Mutating a minibinder against AlgA

The starting design is a 92-residue minibinder modelled with one strand running along a strand of its target, the bacterial alginate biosynthesis protein AlgA.

Target sequence: MDQNIEHKIYTRPWGTYQTLKISKTCQVKWIEVNPQSKLSLQKHKKRSEHWVIVKGHPLIIVDKMKKKFSENEHVFIPKEGVHRIENDTDQKVIIVEVQIGSYLGEDDIIRLEDVYGRS

Starting binder: GEAEKLAERLEKELEKFLPKGMEVDVEPEEEFDEERGREIVEIKVYASYKGRELVAILETPKEKLVEFAREWLENDGAKAKELVELMAEVLQ

Predicted complex (target, then binder):
């Protein structure tokens, strides 16, 4: 089964994520992004995502949109939408992410990374 | 190995859809996902186009590799075509 374990905190160089609730068609995550950090650009085909900004001022990309968001705002990421969250501030960013779709496995994700920027 | 054969087949499929001047190289990596306690395969698609480079990373549990291969190669390579189009758009 290609699913996250509920309540387990997964650590990454950019921060952490924790699944709060998961079912066949919905997953709710608490995601913390460290200061001066960003995630890879991602695309997924079988799910959409809704992000609510709980803390901080992230820079968010969804397809052609790139803008800063504030606390209590929300963002919709459609299926096939290319997206990223960046924290270029000195404060932690926290979002709640609600994934909805027919398949929520990690193998539906395509990550895009800059070859030159990695060492 | 099965991952290497998949990577070679995927590379050939992607090559069918490349615009002029774009190149791809597909490399498999088998890894152990310690947090989930299982083996995974990462398929890294390195692309260069118009003087820029990126890598697209695809992931699947090792036990689902055959299913993954079928999905990526079926329907006249529709997923491969979509990936090429995505990478080209990001690189231009």
């Amino acid at each position: 089964m290609d699913q996250n374990i509920e309540h387990k905190i997964y650590t990454r160089p950019w921060g952490t994520y924790q699944t709060l609730k998961i079912s066949k068609t919905c997953q709710v995550k608490w995601i913390e992004v460290n200061p001066q950090s960003k995630l890879s650009l991602q695309k997924h085909k079988k799910r959409s995502e809704h992000w609510v900004i709980v803390k901080g001022h992230p820079l968010i990309i969804v397809d052609k949109m790139k803008k800063k968001f504030s606390e209590n705002e929300h963002v919709f990421i459609p299926k096939e939408g290319v997206h990223r969250i960046e924290n270029d501030t000195d404060q932690k960013v926290i979002i709640v992410e609600v994934q909805i779709g027919s398949y929520l496995g990690e193998d539906d994700i395509i990550r895009l990374e800059d070859v030159y920027g990695r060492s | 190995g099965e991952a290497e054969k998949l990577a070679e087949r995927l590379e050939k499929e992607l090559e069918k859809f490349l615009p002029k001047g774009m190149e791809v190289d597909v490399e498999p990596e088998e890894e152990f996902d310690e947090e989930r306690g299982r083996e995974i395969v990462e398929i890294k698609v390195y692309a260069s186009y118009k003087g820029r480079e990126l890598v697209a990373i695809l992931e699947t549990p090792k036990e689902k590799l055959v299913e993954f291969a079928r999905e990526w190669l079926e329907n006249d390579g529709a997923k491969a075509k979509e990936l090429v189009e995505l990478m080209a758009e990001v690189l231009q």

Binder V55 and I57, in the third strand, form backbone hydrogen bonds with target E113 and R111. Binder loop residues E35 and R36 lie against target Y10, while L83 and L86, in the third helix, rest on target I110 and L112. Every structure here is predicted, and every binding outcome is computed from those structures rather than measured. Mutations are always in the binder, and each round is compared with the current lead, the best design so far.

1. Q: Strand residue R38 hydrogen-bonds to the target's M1 backbone and forms a salt bridge with its D2; strand residue L58 rests on target I110. Would I regret ordering R38Y with L58M, going by the prediction? A: No, predicted binding improves, and this becomes the current lead. Y38 lies against target M1, M58 keeps the I110 contact, and binder L54 and E71 gain contacts with target L112 and K46. Better nonpolar packing may be responsible, though neither mutation is isolated.

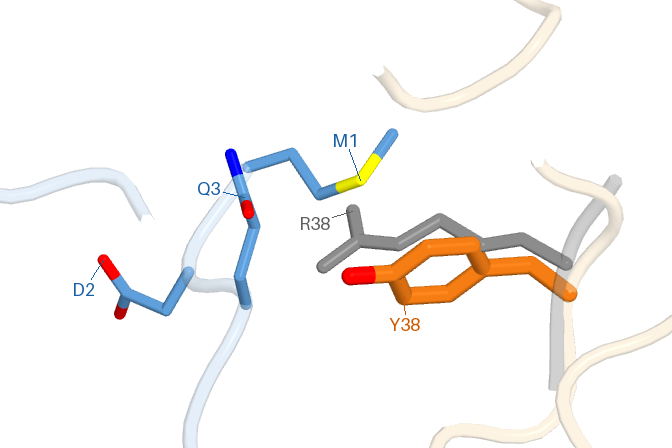
R38Y near target M1, D2 and Q3, with the old side chain gray, the new one orange and target residues blue, as in all close-ups. Here and below, any dashes link polar atoms that lie close in one sampled model; some don't hold up in repeat predictions, and the text doesn't count them.

2. Q: Y38 touches target M1, and strand residue E53 touches target V115. Do Y38R and E53R impair predicted binding? A: Yes, so both are dropped. R38 regains its salt bridge to target D2, and R53 hydrogen-bonds to the target's R118 backbone. These polar links apparently do not replace the lost packing.

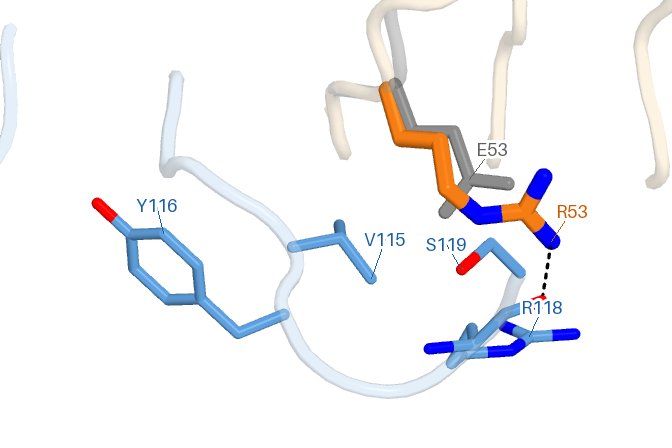
E53R near target V115, Y116, R118 and S119.

3. Q: E35 contacts target K8, Y10 and T11 and forms a salt bridge with R12; strand residue A56 grazes target I110, R111 and L112. Do E35Q and A56D weaken the modelled interaction? A: Yes, severely, and the lead stays. No reliable pose emerges. Losing the salt bridge or forcing a charge into the paired strands could each be responsible.

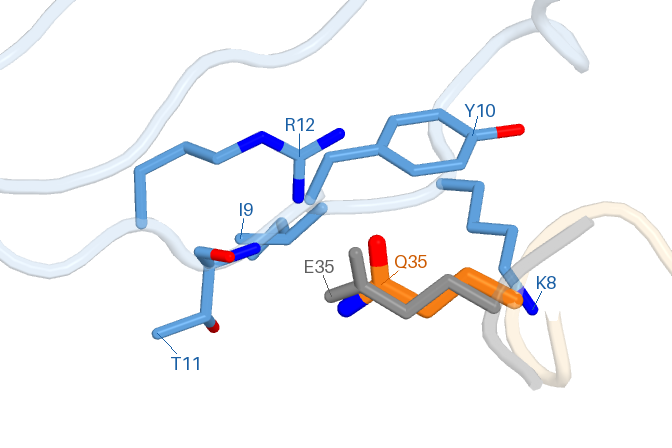
E35Q, laid onto the earlier design's pose, near target K8, Y10, T11 and R12.

4. Q: Strand residue P61 sits against target M1 and Q3; helix residue E82 is near the like-charged target E80. What happens to predicted binding with P61K and E82Q? A: It goes down, and neither is kept. K61 touches target D2 instead, Q82 has no consistent partner, and binder K64 loses its hydrogen bond to target Y103. Proline's rigid ring may help position this segment.

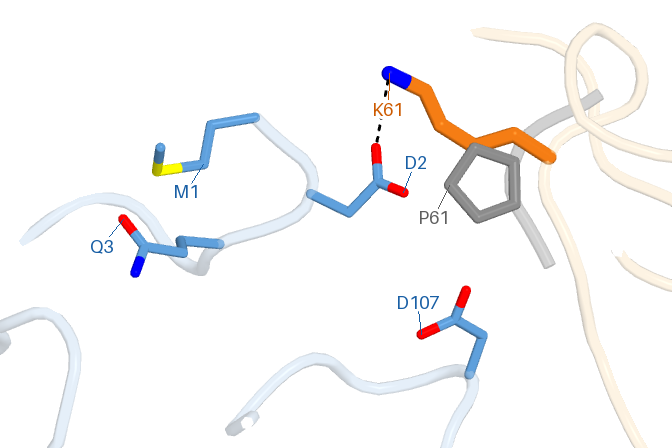
P61K near target M1, D2, Q3 and D107.

5. Q: Y38 rests on target M1, while helix residue K81 has no lasting target contact. Is Y38R with K81R an order the model would have me regret? A: Probably; predicted binding worsens, and the lead stands. R38 hydrogen-bonds to the target's M1 and D2 backbone, and binder E59 loses a salt bridge to target R111. Since R81 also finds no partner, losing tyrosine is the likelier cause.

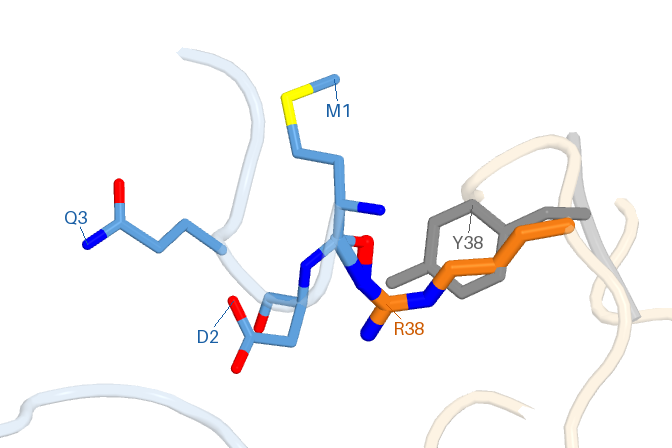
Y38R near target M1, D2 and Q3.

6. Q: Loop residue K64 hydrogen-bonds to target Y103 and forms a salt bridge with D107. Is K64R expected to impair binding? A: No, predicted binding improves, making this the current lead. R64 keeps both links and also lies against Y103, probably because its flat, charged end suits an aromatic ring. Binder Y38 gains a hydrogen bond to the target's Q3 backbone, while binder E42 loses a salt bridge to target R111.

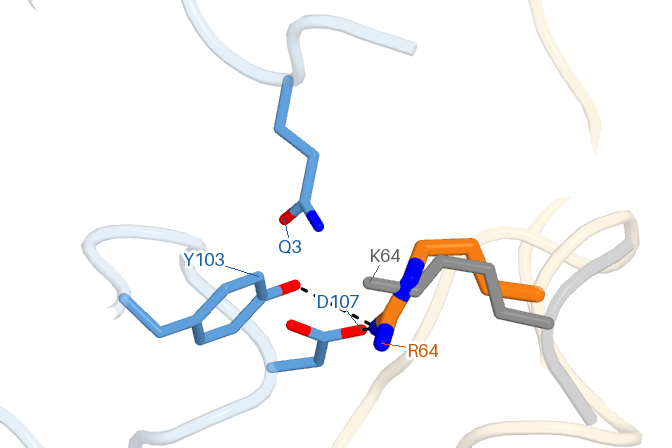
K64R near target Q3, Y103 and D107.

7. Q: R36 hydrogen-bonds to target Q3, N4 and Y17, R64 engages target Y103 and D107, and L86 touches target L112. Do R36I, R64A and L86Y weaken the computed interaction? A: Yes, drastically, and all are discarded. The model cannot place the binder with confidence. Removing the arginines' polar links could explain this, as could crowding by tyrosine.

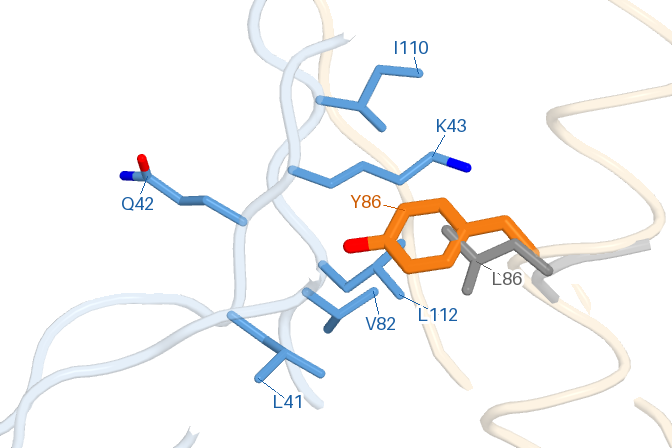
L86Y near target L41, K43, V82, I110 and L112.

8. Q: E35 and E82 form salt bridges with target R12 and K45, and L83 rests on target I110. What happens to modelled binding with E35K, E82G and L83A? A: It falls, so the lead stays. K35 retains target K8 and Y10 but loses T11 and R12. G82 only brushes target K43, and A83 scarcely reaches I110. New packing by binder L86 and V90 apparently cannot offset these losses.

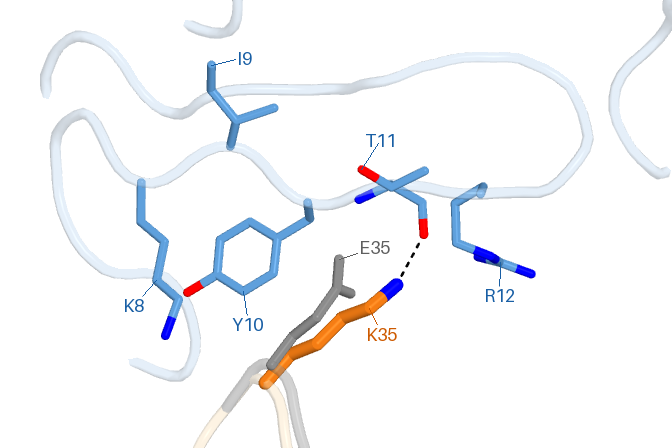
E35K near target K8, Y10, T11 and R12.

9. Q: Y38 lies against target M1 and hydrogen-bonds to the Q3 backbone. Would the prediction make me regret Y38D? A: Very probably; computed binding is far worse, and it is dropped. D38 hardly reaches M1, and binder R36, P61 and E63 also lose contacts at the target's N-terminus. A short acid seems a poor substitute for a ring against methionine.

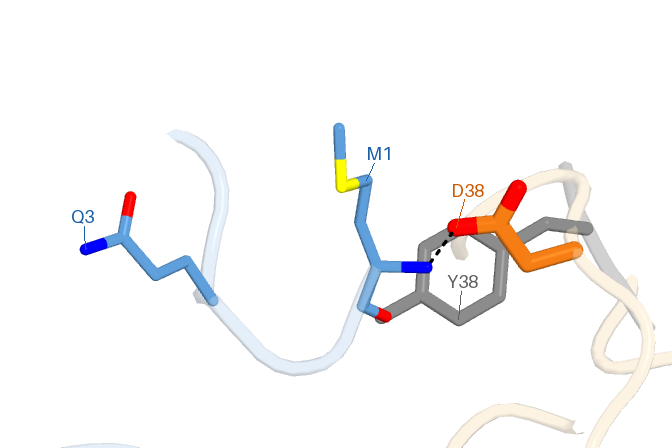
Y38D near target M1 and Q3.

10. Q: Loop residue E63 touches target M1. Does E63N impair predicted binding? A: No, it stays about the same, and the lead is unchanged. N63 only grazes M1, suggesting that this contact contributes little.

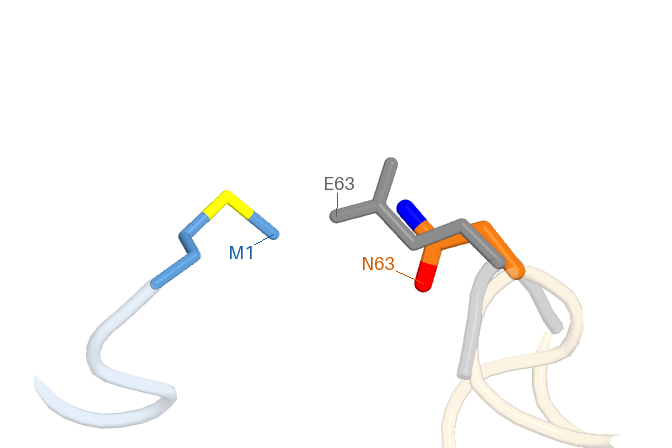
E63N near target M1.

11. Q: A56 lightly touches target I110, R111 and L112; P61 rests on target M1, Q3 and D107. Do A56M and P61R weaken the modelled interaction? A: Yes, greatly, and neither is kept. No dependable pose is found. As with aspartate, position 56 may lack room for methionine, but replacing proline could also be the cause.

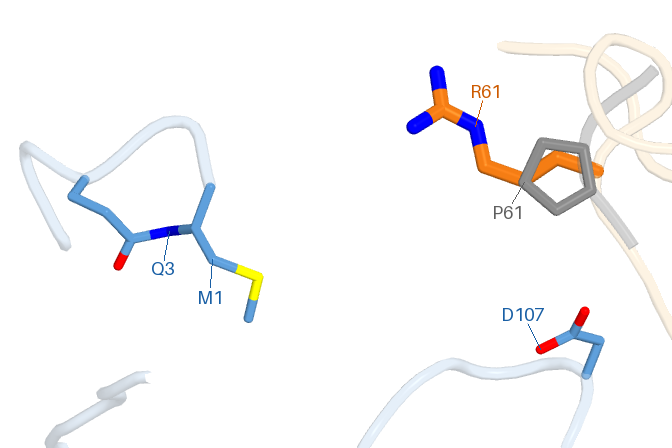
P61R near target M1, Q3 and D107.

12. Q: R36 hydrogen-bonds to target Q3, N4 and Y17 and lies against Y10, close to the like-charged R12. What happens to predicted binding with R36L? A: It drops sharply, and the lead stands. L36 keeps only Y10, while binder Y38 and P61 lose target M1. Arginine's hydrogen bonds probably steady the target's N-terminal region, outweighing any repulsion.

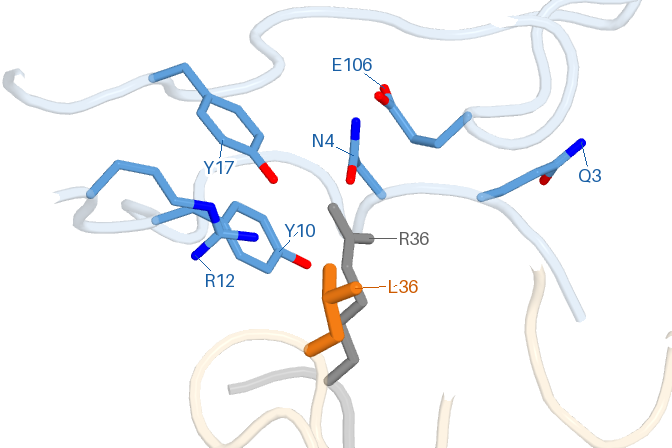
R36L near target Q3, N4, Y10, R12, Y17 and E106.

13. Q: Y38 contacts target M1 and Q3, R64 contacts target Y103 and D107, and helix residue A88 has no regular partner. Would I be predicted to regret Y38R, R64K and A88R? A: Very likely; modelled binding is much worse, and all are dropped. R38 touches target M1 and D2, K64 keeps only its Y103 hydrogen bond, and R88 finds no partner. Binder E35 and R36 also lose contacts. The reversions at 38 and 64 plausibly compound each other.

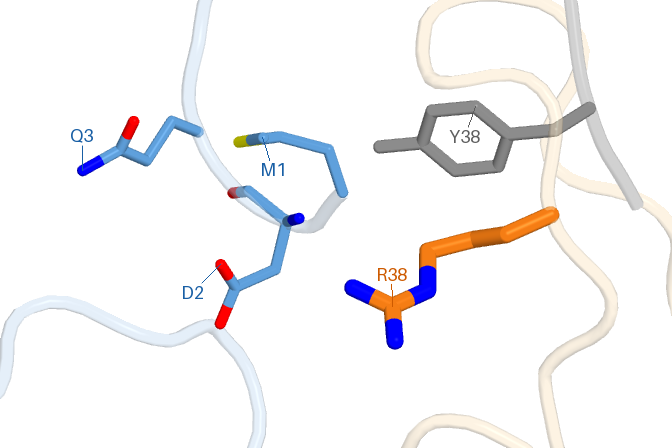
Y38R near target M1, D2 and Q3.

14. Q: I57 pairs with the target's R111 backbone and rests on R111 and E113; P61 touches target M1, Q3 and D107. Do I57R and P61L impair computed binding? A: Yes, heavily, so the lead stays. R57 keeps the backbone pairing and adds a salt bridge to E113, but L61 touches only target D2, and binder Y38, T60 and E63 lose contacts. Losing proline may again disturb this region, though R57 could share the blame.

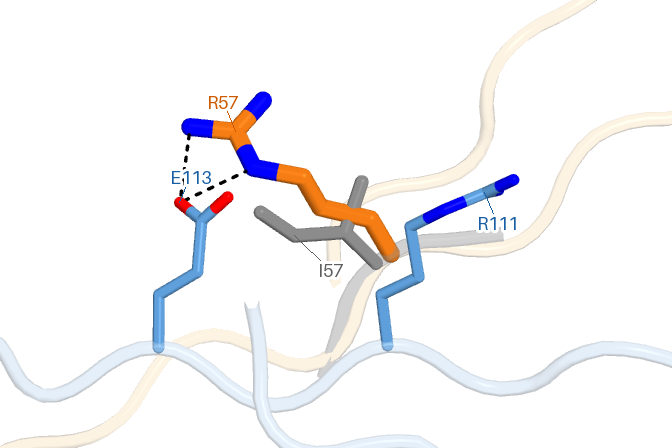
I57R near target R111 and E113.

15. Q: Strand residue E59 skims target E106 and D107, and helix residue V90 skims target L112. Do E59Q and V90K weaken the predicted interaction? A: No, it tightens, and this becomes the current lead. Q59 stays marginal, K90 brushes target L41 and L112, and binder Y38 loses its hydrogen bond to target Q3. The contacts do not explain the gain, although removing an acid near target acids may help.

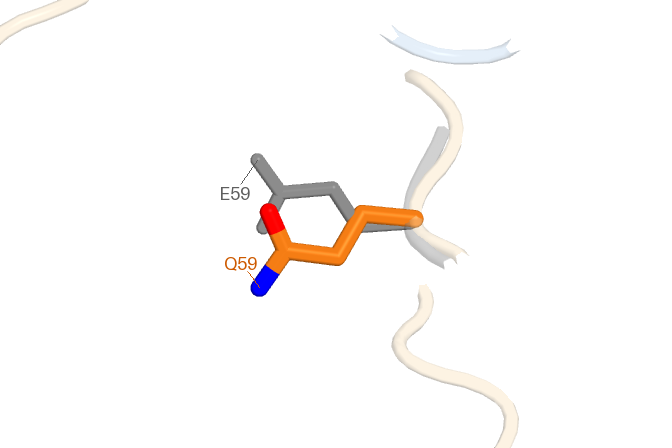
E59Q, with no target residue close enough to be drawn.

16. Q: Loop residues E74 and D76 and helix residue K79 make no sustained target contact. What happens to predicted binding with E74G, D76G and K79R? A: It goes up, and all are carried forward. R79 lies against target K45 despite their like charges, the glycines find no partner, and binder F68 loses target D107. The contacts offer no clear explanation; glycine might relax the loop.

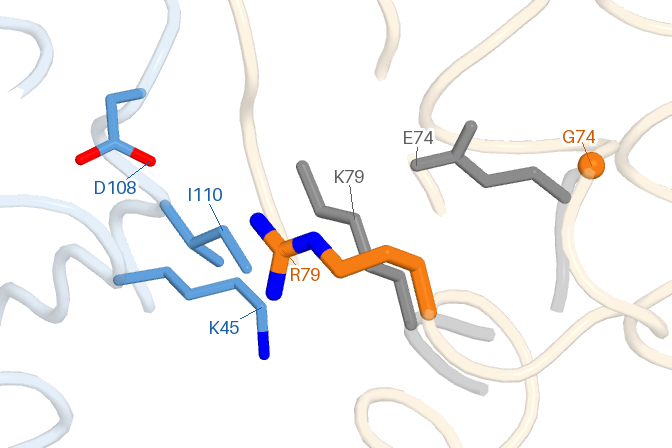
K79R and E74G, with target K45, D108 and I110.

17. Q: E53 touches target V115, and E63 touches target M1. Would I regret E53R with E63A, by the model's account? A: Not really; predicted binding is about unchanged, and the lead stays. R53 still rests on V115, while A63 loses M1. Both positions seem tolerant, which points to Y38R as the problem in round 2.

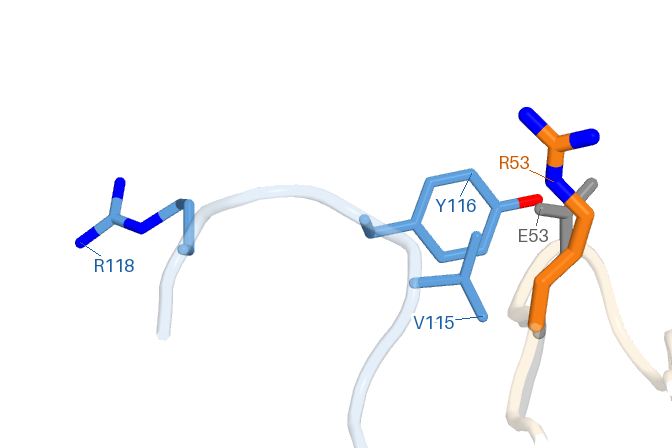
E53R near target V115, Y116 and R118.

18. Q: E35 engages target K8, Y10, T11 and R12, and R79 rests on target K45. Do E35I and R79Q impair modelled binding? A: Yes, and neither is kept. I35 holds K8 and Y10 but loses the T11 hydrogen bond and R12 salt bridge. Q79 still touches K45, and binder L83 loses target I110. The missing acid is a plausible cause, consistent with the other replacements at 35.

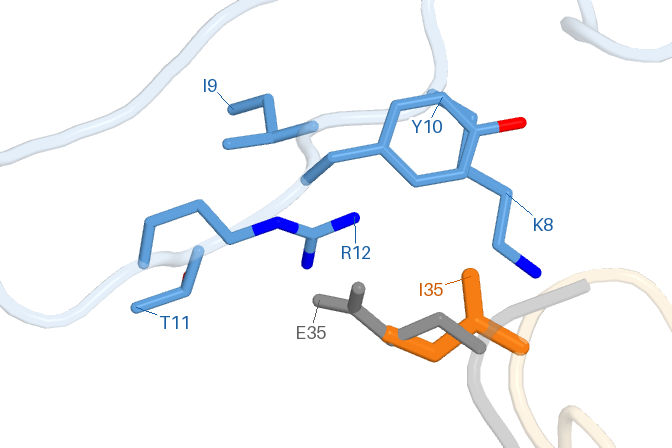
E35I near target K8, Y10, T11 and R12.

The best design overall comes from round 16 and carries R38Y, L58M, E59Q, K64R, E74G, D76G, K79R and V90K. It has a confidently modelled interface and is predicted to bind far better than the start.

Final binder: GEAEKLAERLEKELEKFLPKGMEVDVEPEEEFDEERGYEIVEIKVYASYKGRELVAIMQTPKERLVEFAREWLGNGGARAKELVELMAEKLQ

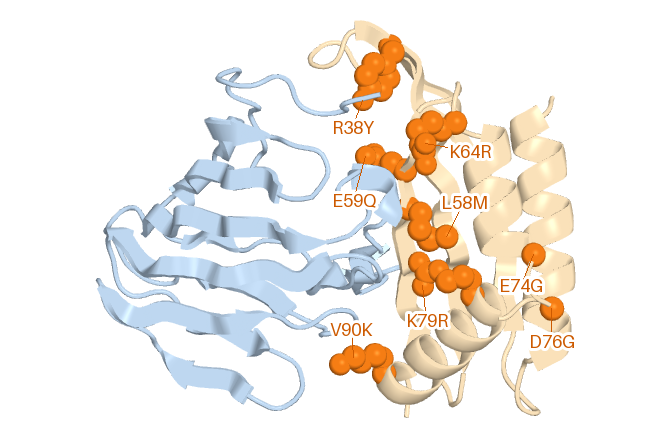
The whole final complex, with the target pale blue, the binder pale orange and side chains that differ from the start as orange spheres.

The predictions favor a binder that pairs its backbone at 55 and 57 with target E113 and R111, and covers target I110 and L112 with nonpolar side chains such as M58, L83 and L86. Single mutations give the clearest support to arginine at 36 for hydrogen bonds to target Q3, N4 and Y17, tyrosine at 38 against target M1, and arginine at 64 against target Y103 and D107. Combined mutations suggest keeping an acid at 35 for target R12, alanine at 56, proline at 61 and, less certainly, an acid at 82 for target K45. Binder positions 53 and 63 appear flexible. The predictions disfavor nonpolar residues at 36, charges at 38, and giving up close packing just to add a salt bridge.